# Fitting an antibody to the IRS2-A PH domain

The starting design is an antibody Fv that sits across several strands and neighbouring loops of its target, the PH domain of insulin receptor substrate 2-A from Xenopus laevis. Every structure and outcome here is computed, and none is measured.

Target sequence: DVRKRGYLRKQKHGHKRYFVLRSQSHLGPARLEYYDNEKKFRSGQRSGCHPKRVIPLYLCFTVSRRADAKNKHLVALYTKDEYFAMAAENEQEQDGWYQALSELIN

Starting design: VH: QVQLVQSGAEVKKPGASVKVSCKAFGYTFTNYFMHWVRQAPGQGLEWVGWIYPKKGVTKYAQKFQGRVTMTRDTSISTAYMELSRLRSDDTAVYYCARGLGENDPLWMAVWGQGTMVTVSS VL: DIQMTQSPSSVSASVGDRVTIACRASQDISNLLNWYQQRPGKAPQLLIYAASFLASGVPSRFSGSGSGTDFTLTINSLQPEDFATYYCQQALNMTFTFGGGTKLEIK

Residues are numbered sequentially along each chain, without an antibody numbering scheme, and binder residues are marked VH or VL.

VH Phe33, Trp50, Tyr52, Lys55 and Val57 gather around the target's Phe61. The third VH loop, CDR-H3, reaches across target Thr62, Arg66, Tyr78 and Tyr83, while VL meets the loops around target Asp68 and Lys80. Each variant is compared with the incumbent, the best design so far.

## 1. VH F33V/L106Y

VH Phe33 rests against target Phe61 and Thr62, and VH Leu106 against target Tyr83. Shrinking the first while enlarging the second is expected to hurt. No reliable binding pose emerges, and either change could be responsible.

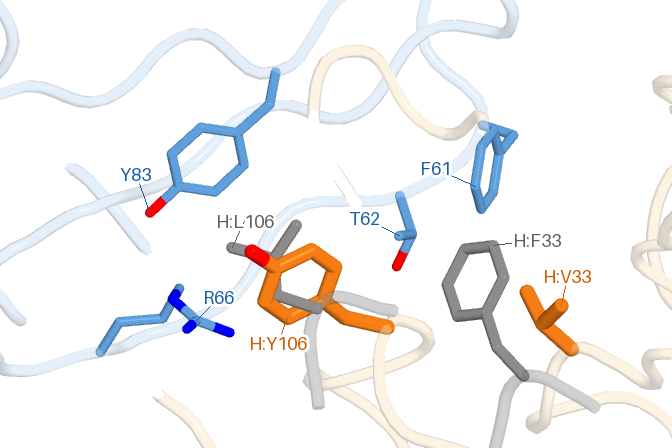
VH F33V/L106Y beside target Phe61, Thr62, Arg66 and Tyr83, with old side chains gray, new ones orange and target residues blue. The close-ups each come from a single predicted structure, whose polar contacts are dashed; a bond that most other predictions lack is treated as absent in the text.

## 2. VH D104S / VL S52A

VH Asp104 forms a salt bridge with target Arg66 and a hydrogen bond with Tyr78, while VL Ser52 only grazes target Ala69. This variant is inferior by the score, and its placement is uncertain. Leaving Arg66 without an acidic partner is a plausible cause, though the two changes are not separated.

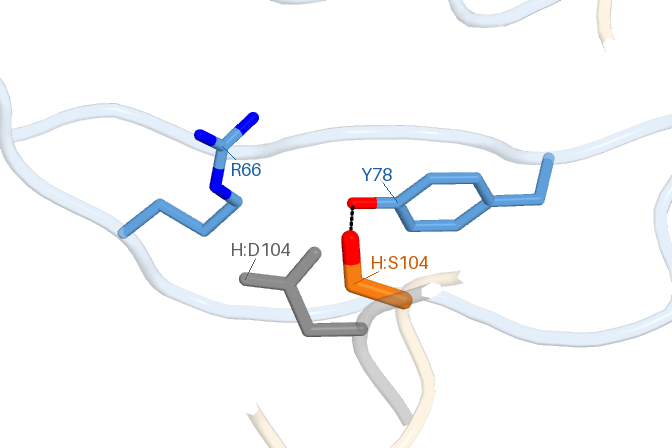
VH D104S with target Arg66 and Tyr78.

## 3. VH K55H/L106Y

VH Lys55 lies along target Phe61 and hydrogen-bonds to its backbone, and VH Leu106 touches target Tyr83. The pair is predicted to be harmless but no improvement, so the incumbent stays.

The antibody now sits differently. VH His55 holds no lasting contact, while VH Tyr106 meets target Phe61 and Tyr78 and hydrogen-bonds to the Thr79 backbone. Gains and losses may cancel.

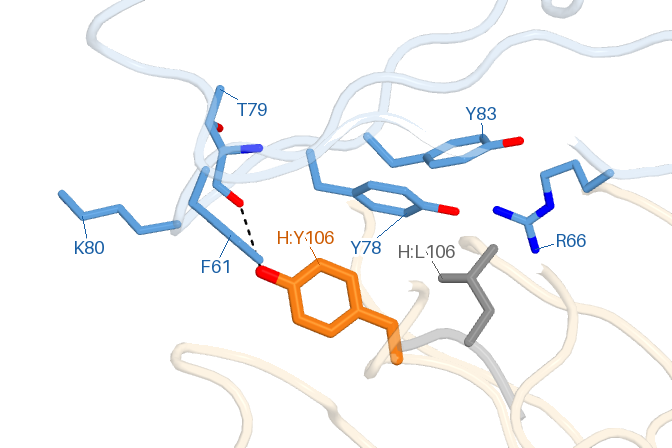
VH L106Y among target Phe61, Tyr78, Thr79 and Tyr83.

## 4. VH F33E/L106V

An acid replaces the VH Phe33 ring next to target Phe61 and Thr62, and valine shortens VH Leu106 at target Tyr83. The modelled interaction gets weaker, with no dependable pose. Burying a charge or losing reach could each be costly.

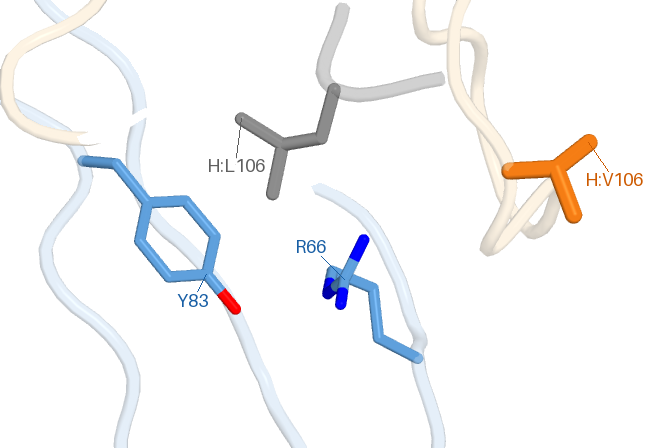
VH L106V laid onto the incumbent's pose, near target Arg66 and Tyr83.

## 5. VL M94H

VL Met94 nestles against target Tyr78, Lys80, Asp81 and Glu82. With histidine there, predicted affinity decreases and the binding arrangement becomes unclear. A rigid, polar ring probably follows this surface less well than a flexible, nonpolar chain.

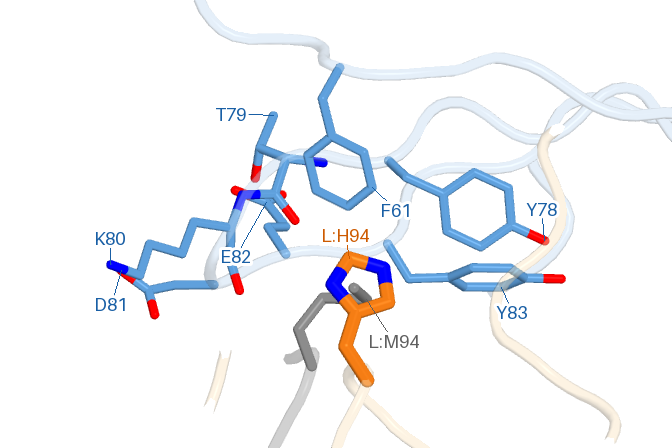
VL M94H beside target Phe61 and the stretch from Tyr78 to Tyr83.

## 6. VH D104Q

VH Asp104, the partner of target Arg66 and Tyr78, becomes glutamine. The change is predicted to be harmful, and no convincing pose remains. Glutamine can still hydrogen-bond but is longer and neutral, which suggests that negative charge near Arg66 matters.

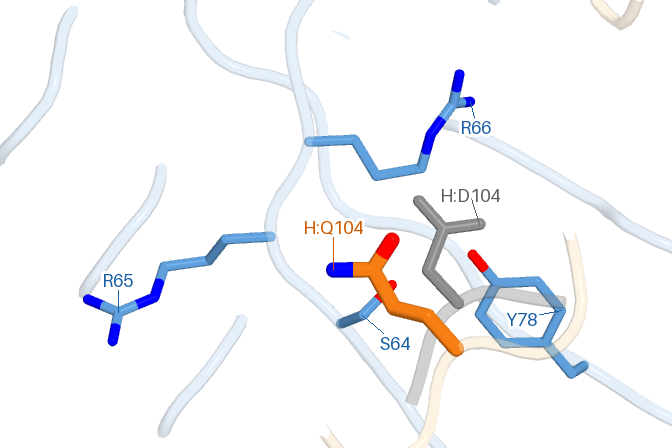
VH D104Q with target Ser64, Arg65, Arg66 and Tyr78.

## 7. VH Y52S

VH Tyr52 leans on target Phe61 and Thr62. Serine in its place is expected to hurt. The antibody cannot be placed with confidence, perhaps because so small a side chain leaves that patch uncovered.

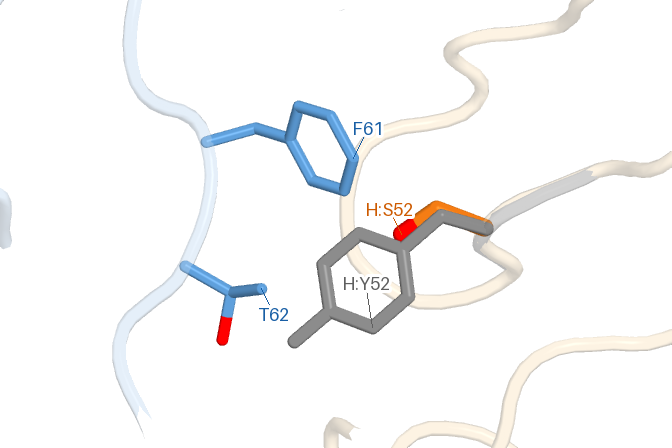
VH Y52S laid onto the incumbent's pose, beside target Phe61 and Thr62.

## 8. VH Y52I/P105F

Isoleucine replaces VH Tyr52 at target Phe61 and Thr62, and phenylalanine replaces VH Pro105 at target Tyr78. By the score, the result is inferior, and its pose is unresolved. The lost tyrosine ring may matter, or removing proline may loosen CDR-H3.

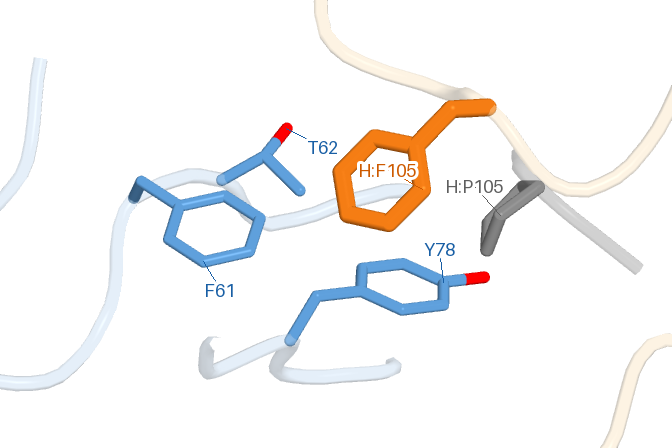
VH P105F with target Phe61, Thr62 and Tyr78.

## 9. VL F53L

VL Phe53, in CDR-L2, contacts target Asp68 and Ala69. With leucine, predicted affinity increases greatly, and this variant becomes the incumbent.

Leucine touches the same two residues, so the contacts do not explain the gain. A smaller hydrophobic side chain may simply fit this loop more comfortably.

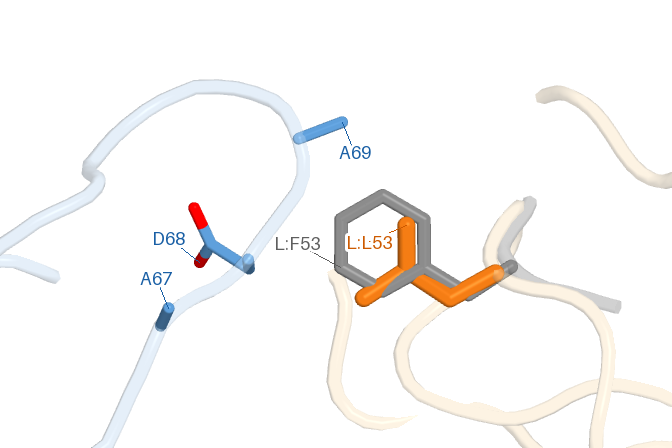
VL F53L against target Ala67, Asp68 and Ala69.

## 10. VH K59R

VH Lys59 lies against target Lys80, hydrogen-bonds to its backbone and forms a salt bridge with Asp81. On switching to arginine, the modelled interaction gets weaker. Those contacts all survive, leaving no clear cause, although arginine's broader tip may fit less neatly.

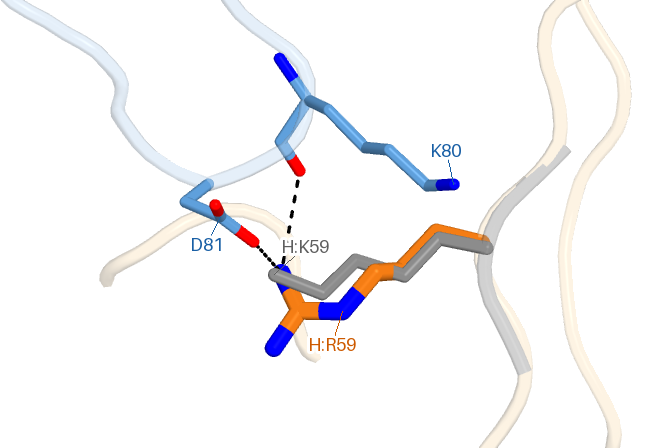
VH K59R with target Lys80 and Asp81.

## 11. VH W50D/N103T

In the incumbent, VH Trp50 presses on target Phe61 and VH Asn103 on target Thr62. This variant is far inferior by the score and lacks a trustworthy pose. Trading a large aromatic for an acid beside Phe61 looks costly, but the threonine may contribute too.

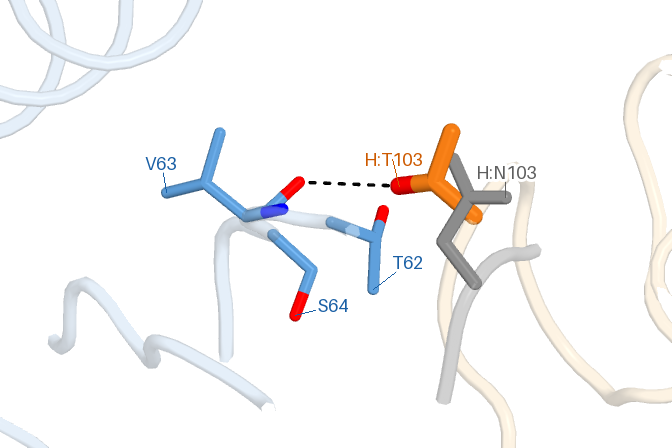
VH N103T near target Thr62, Val63 and Ser64.

## 12. VH F33T / VL S30N

VH Phe33 contacts target Phe61 and Thr62, while VL Ser30 just brushes target Lys12. Together the changes are predicted to be helpful, and both join the incumbent.

VH Thr33 only skims Phe61, and VL Asn30 stays marginal at Lys12. Elsewhere, VH Asn103 gains a hydrogen bond to target Thr62, VH Leu106 reaches target Tyr78, and VL Met94 trades Tyr78 for Phe61. VL Leu53 lets go of target Ala69. The benefit may come from this resettling, and neither change can be credited alone.

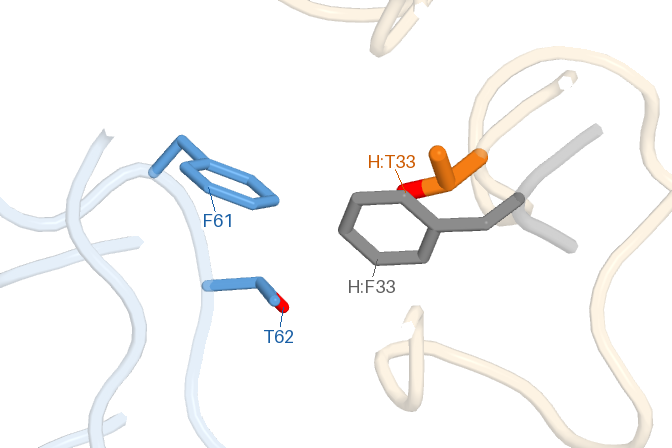
VH F33T beside target Phe61 and Thr62.

## 13. VH D104S / VL M94F

VH Asp104 pairs with target Arg66, and VL Met94 now touches target Phe61, Lys80, Asp81 and Glu82. Predicted affinity decreases sharply, and no pose is well supported. The variant probably suffers from losing the acid near Arg66, from a stiff ring in methionine's place, or both.

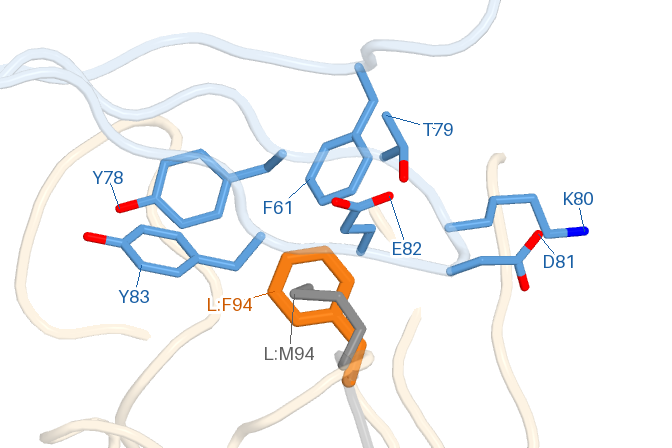
VL M94F with target Phe61 and Tyr78 through Tyr83.

## 14. VH D104S/W107E

Both old residues engage target Arg66, VH Asp104 through a salt bridge and VH Trp107 through packing. The modelled interaction gets stronger, and both changes are carried forward.

VH Glu107 takes over the salt bridge, while VH Ser104 hydrogen-bonds to the same arginine. Variants 2, 6 and 13 remove the acid without replacing it, whereas this one relocates it. Arg66 seems to favor a negative partner that can come from either position.

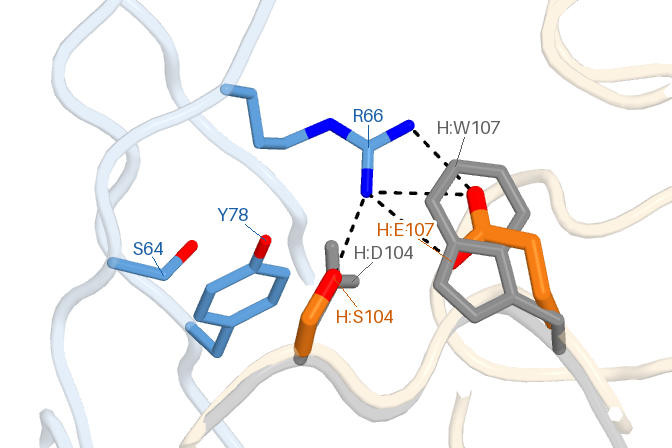
VH D104S/W107E around target Ser64, Arg66 and Tyr78.

## 15. VH L106I / VL L32N

Both leucines touch target Tyr83, and VH Leu106 also meets target Tyr78. Replacing them is expected to hurt. Those contacts persist, and VH Ile106 even adds target Arg66, so contacts alone do not account for the decline. A polar asparagine or a differently branched isoleucine may suit the aromatic surface less well.

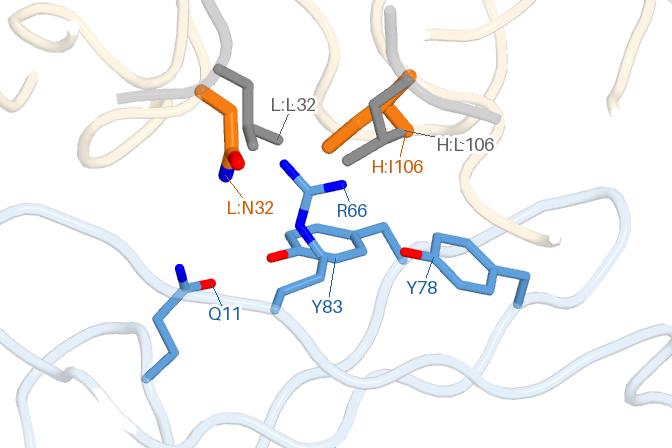
VH L106I / VL L32N with target Gln11, Arg66, Tyr78 and Tyr83.

## 16. VL N31D/M94L

VL Asn31 hydrogen-bonds to target Asp68, and VL Met94 spans target Phe61 and Lys80 through Glu82. The combination is predicted to be harmful.

VL Asp31 puts a negative charge near Asp68, and VL Leu94 touches only target Phe61 and Tyr78. VH Trp50 and Lys59 lose their packing against target Lys80, and VH Asn103 loses its backbone hydrogen bond to target Ser64. In return, VH Ser104 hydrogen-bonds to target Tyr78 and VH Leu106 meets target Arg66. Charge repulsion and a looser hold on the Lys80 loop may outweigh those gains.

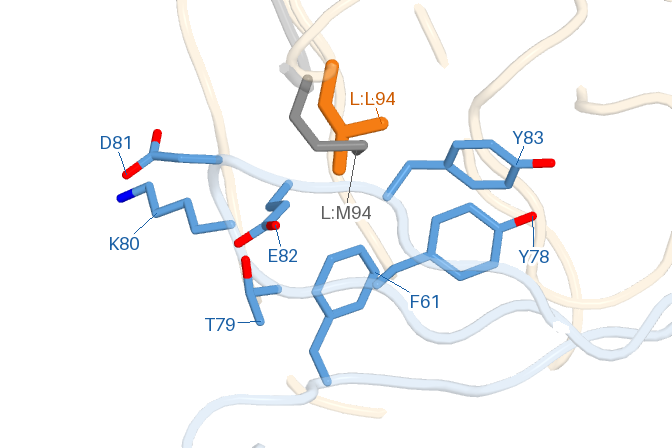
VL M94L beside target Phe61 and Tyr78 through Tyr83.

## What this target wants from a binder

The best design overall is variant 14, which carries VH F33T/D104S/W107E and VL S30N/F53L. It is far superior to the start by the score, and its interface is predicted with confidence.

Final design: VH: QVQLVQSGAEVKKPGASVKVSCKAFGYTFTNYTMHWVRQAPGQGLEWVGWIYPKKGVTKYAQKFQGRVTMTRDTSISTAYMELSRLRSDDTAVYYCARGLGENSPLEMAVWGQGTMVTVSS VL: DIQMTQSPSSVSASVGDRVTIACRASQDINNLLNWYQQRPGKAPQLLIYAASLLASGVPSRFSGSGSGTDFTLTINSLQPEDFATYYCQQALNMTFTFGGGTKLEIK

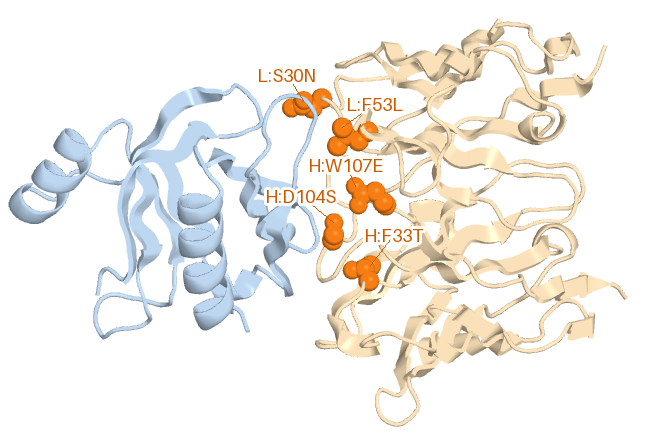
The final complex, with the target pale blue, the binder pale orange and side chains that differ from the start as orange spheres.

Around target Phe61 and Thr62, the predictions favor large aromatics at VH 50 and 52, supported by VH Lys55, Val57 and Asn103. VH 33 needs no ring, since threonine serves there, at least alongside VL Asn30. Target Tyr78 and Tyr83 appear to suit the nonpolar cover of VH Pro105, VH Leu106 and VL Leu32.

At target Arg66, the preferred arrangement is an acid at VH 107 with a hydrogen-bonding serine at VH 104. The target's Lys80 and Asp81 loop favors lysine over arginine at VH 59, and flexible methionine at VL 94. Beside target Asp68, the predictions favor neutral asparagine at VL 31 and leucine over phenylalanine at VL 53, the clearest gain from a single change.

They argue against leaving Arg66 without an acid, stripping the rings from VH 50 or 52, and putting a ring at VL 94. Acids beside target Phe61 or Asp68 also look unfavorable, although that evidence comes only from paired changes.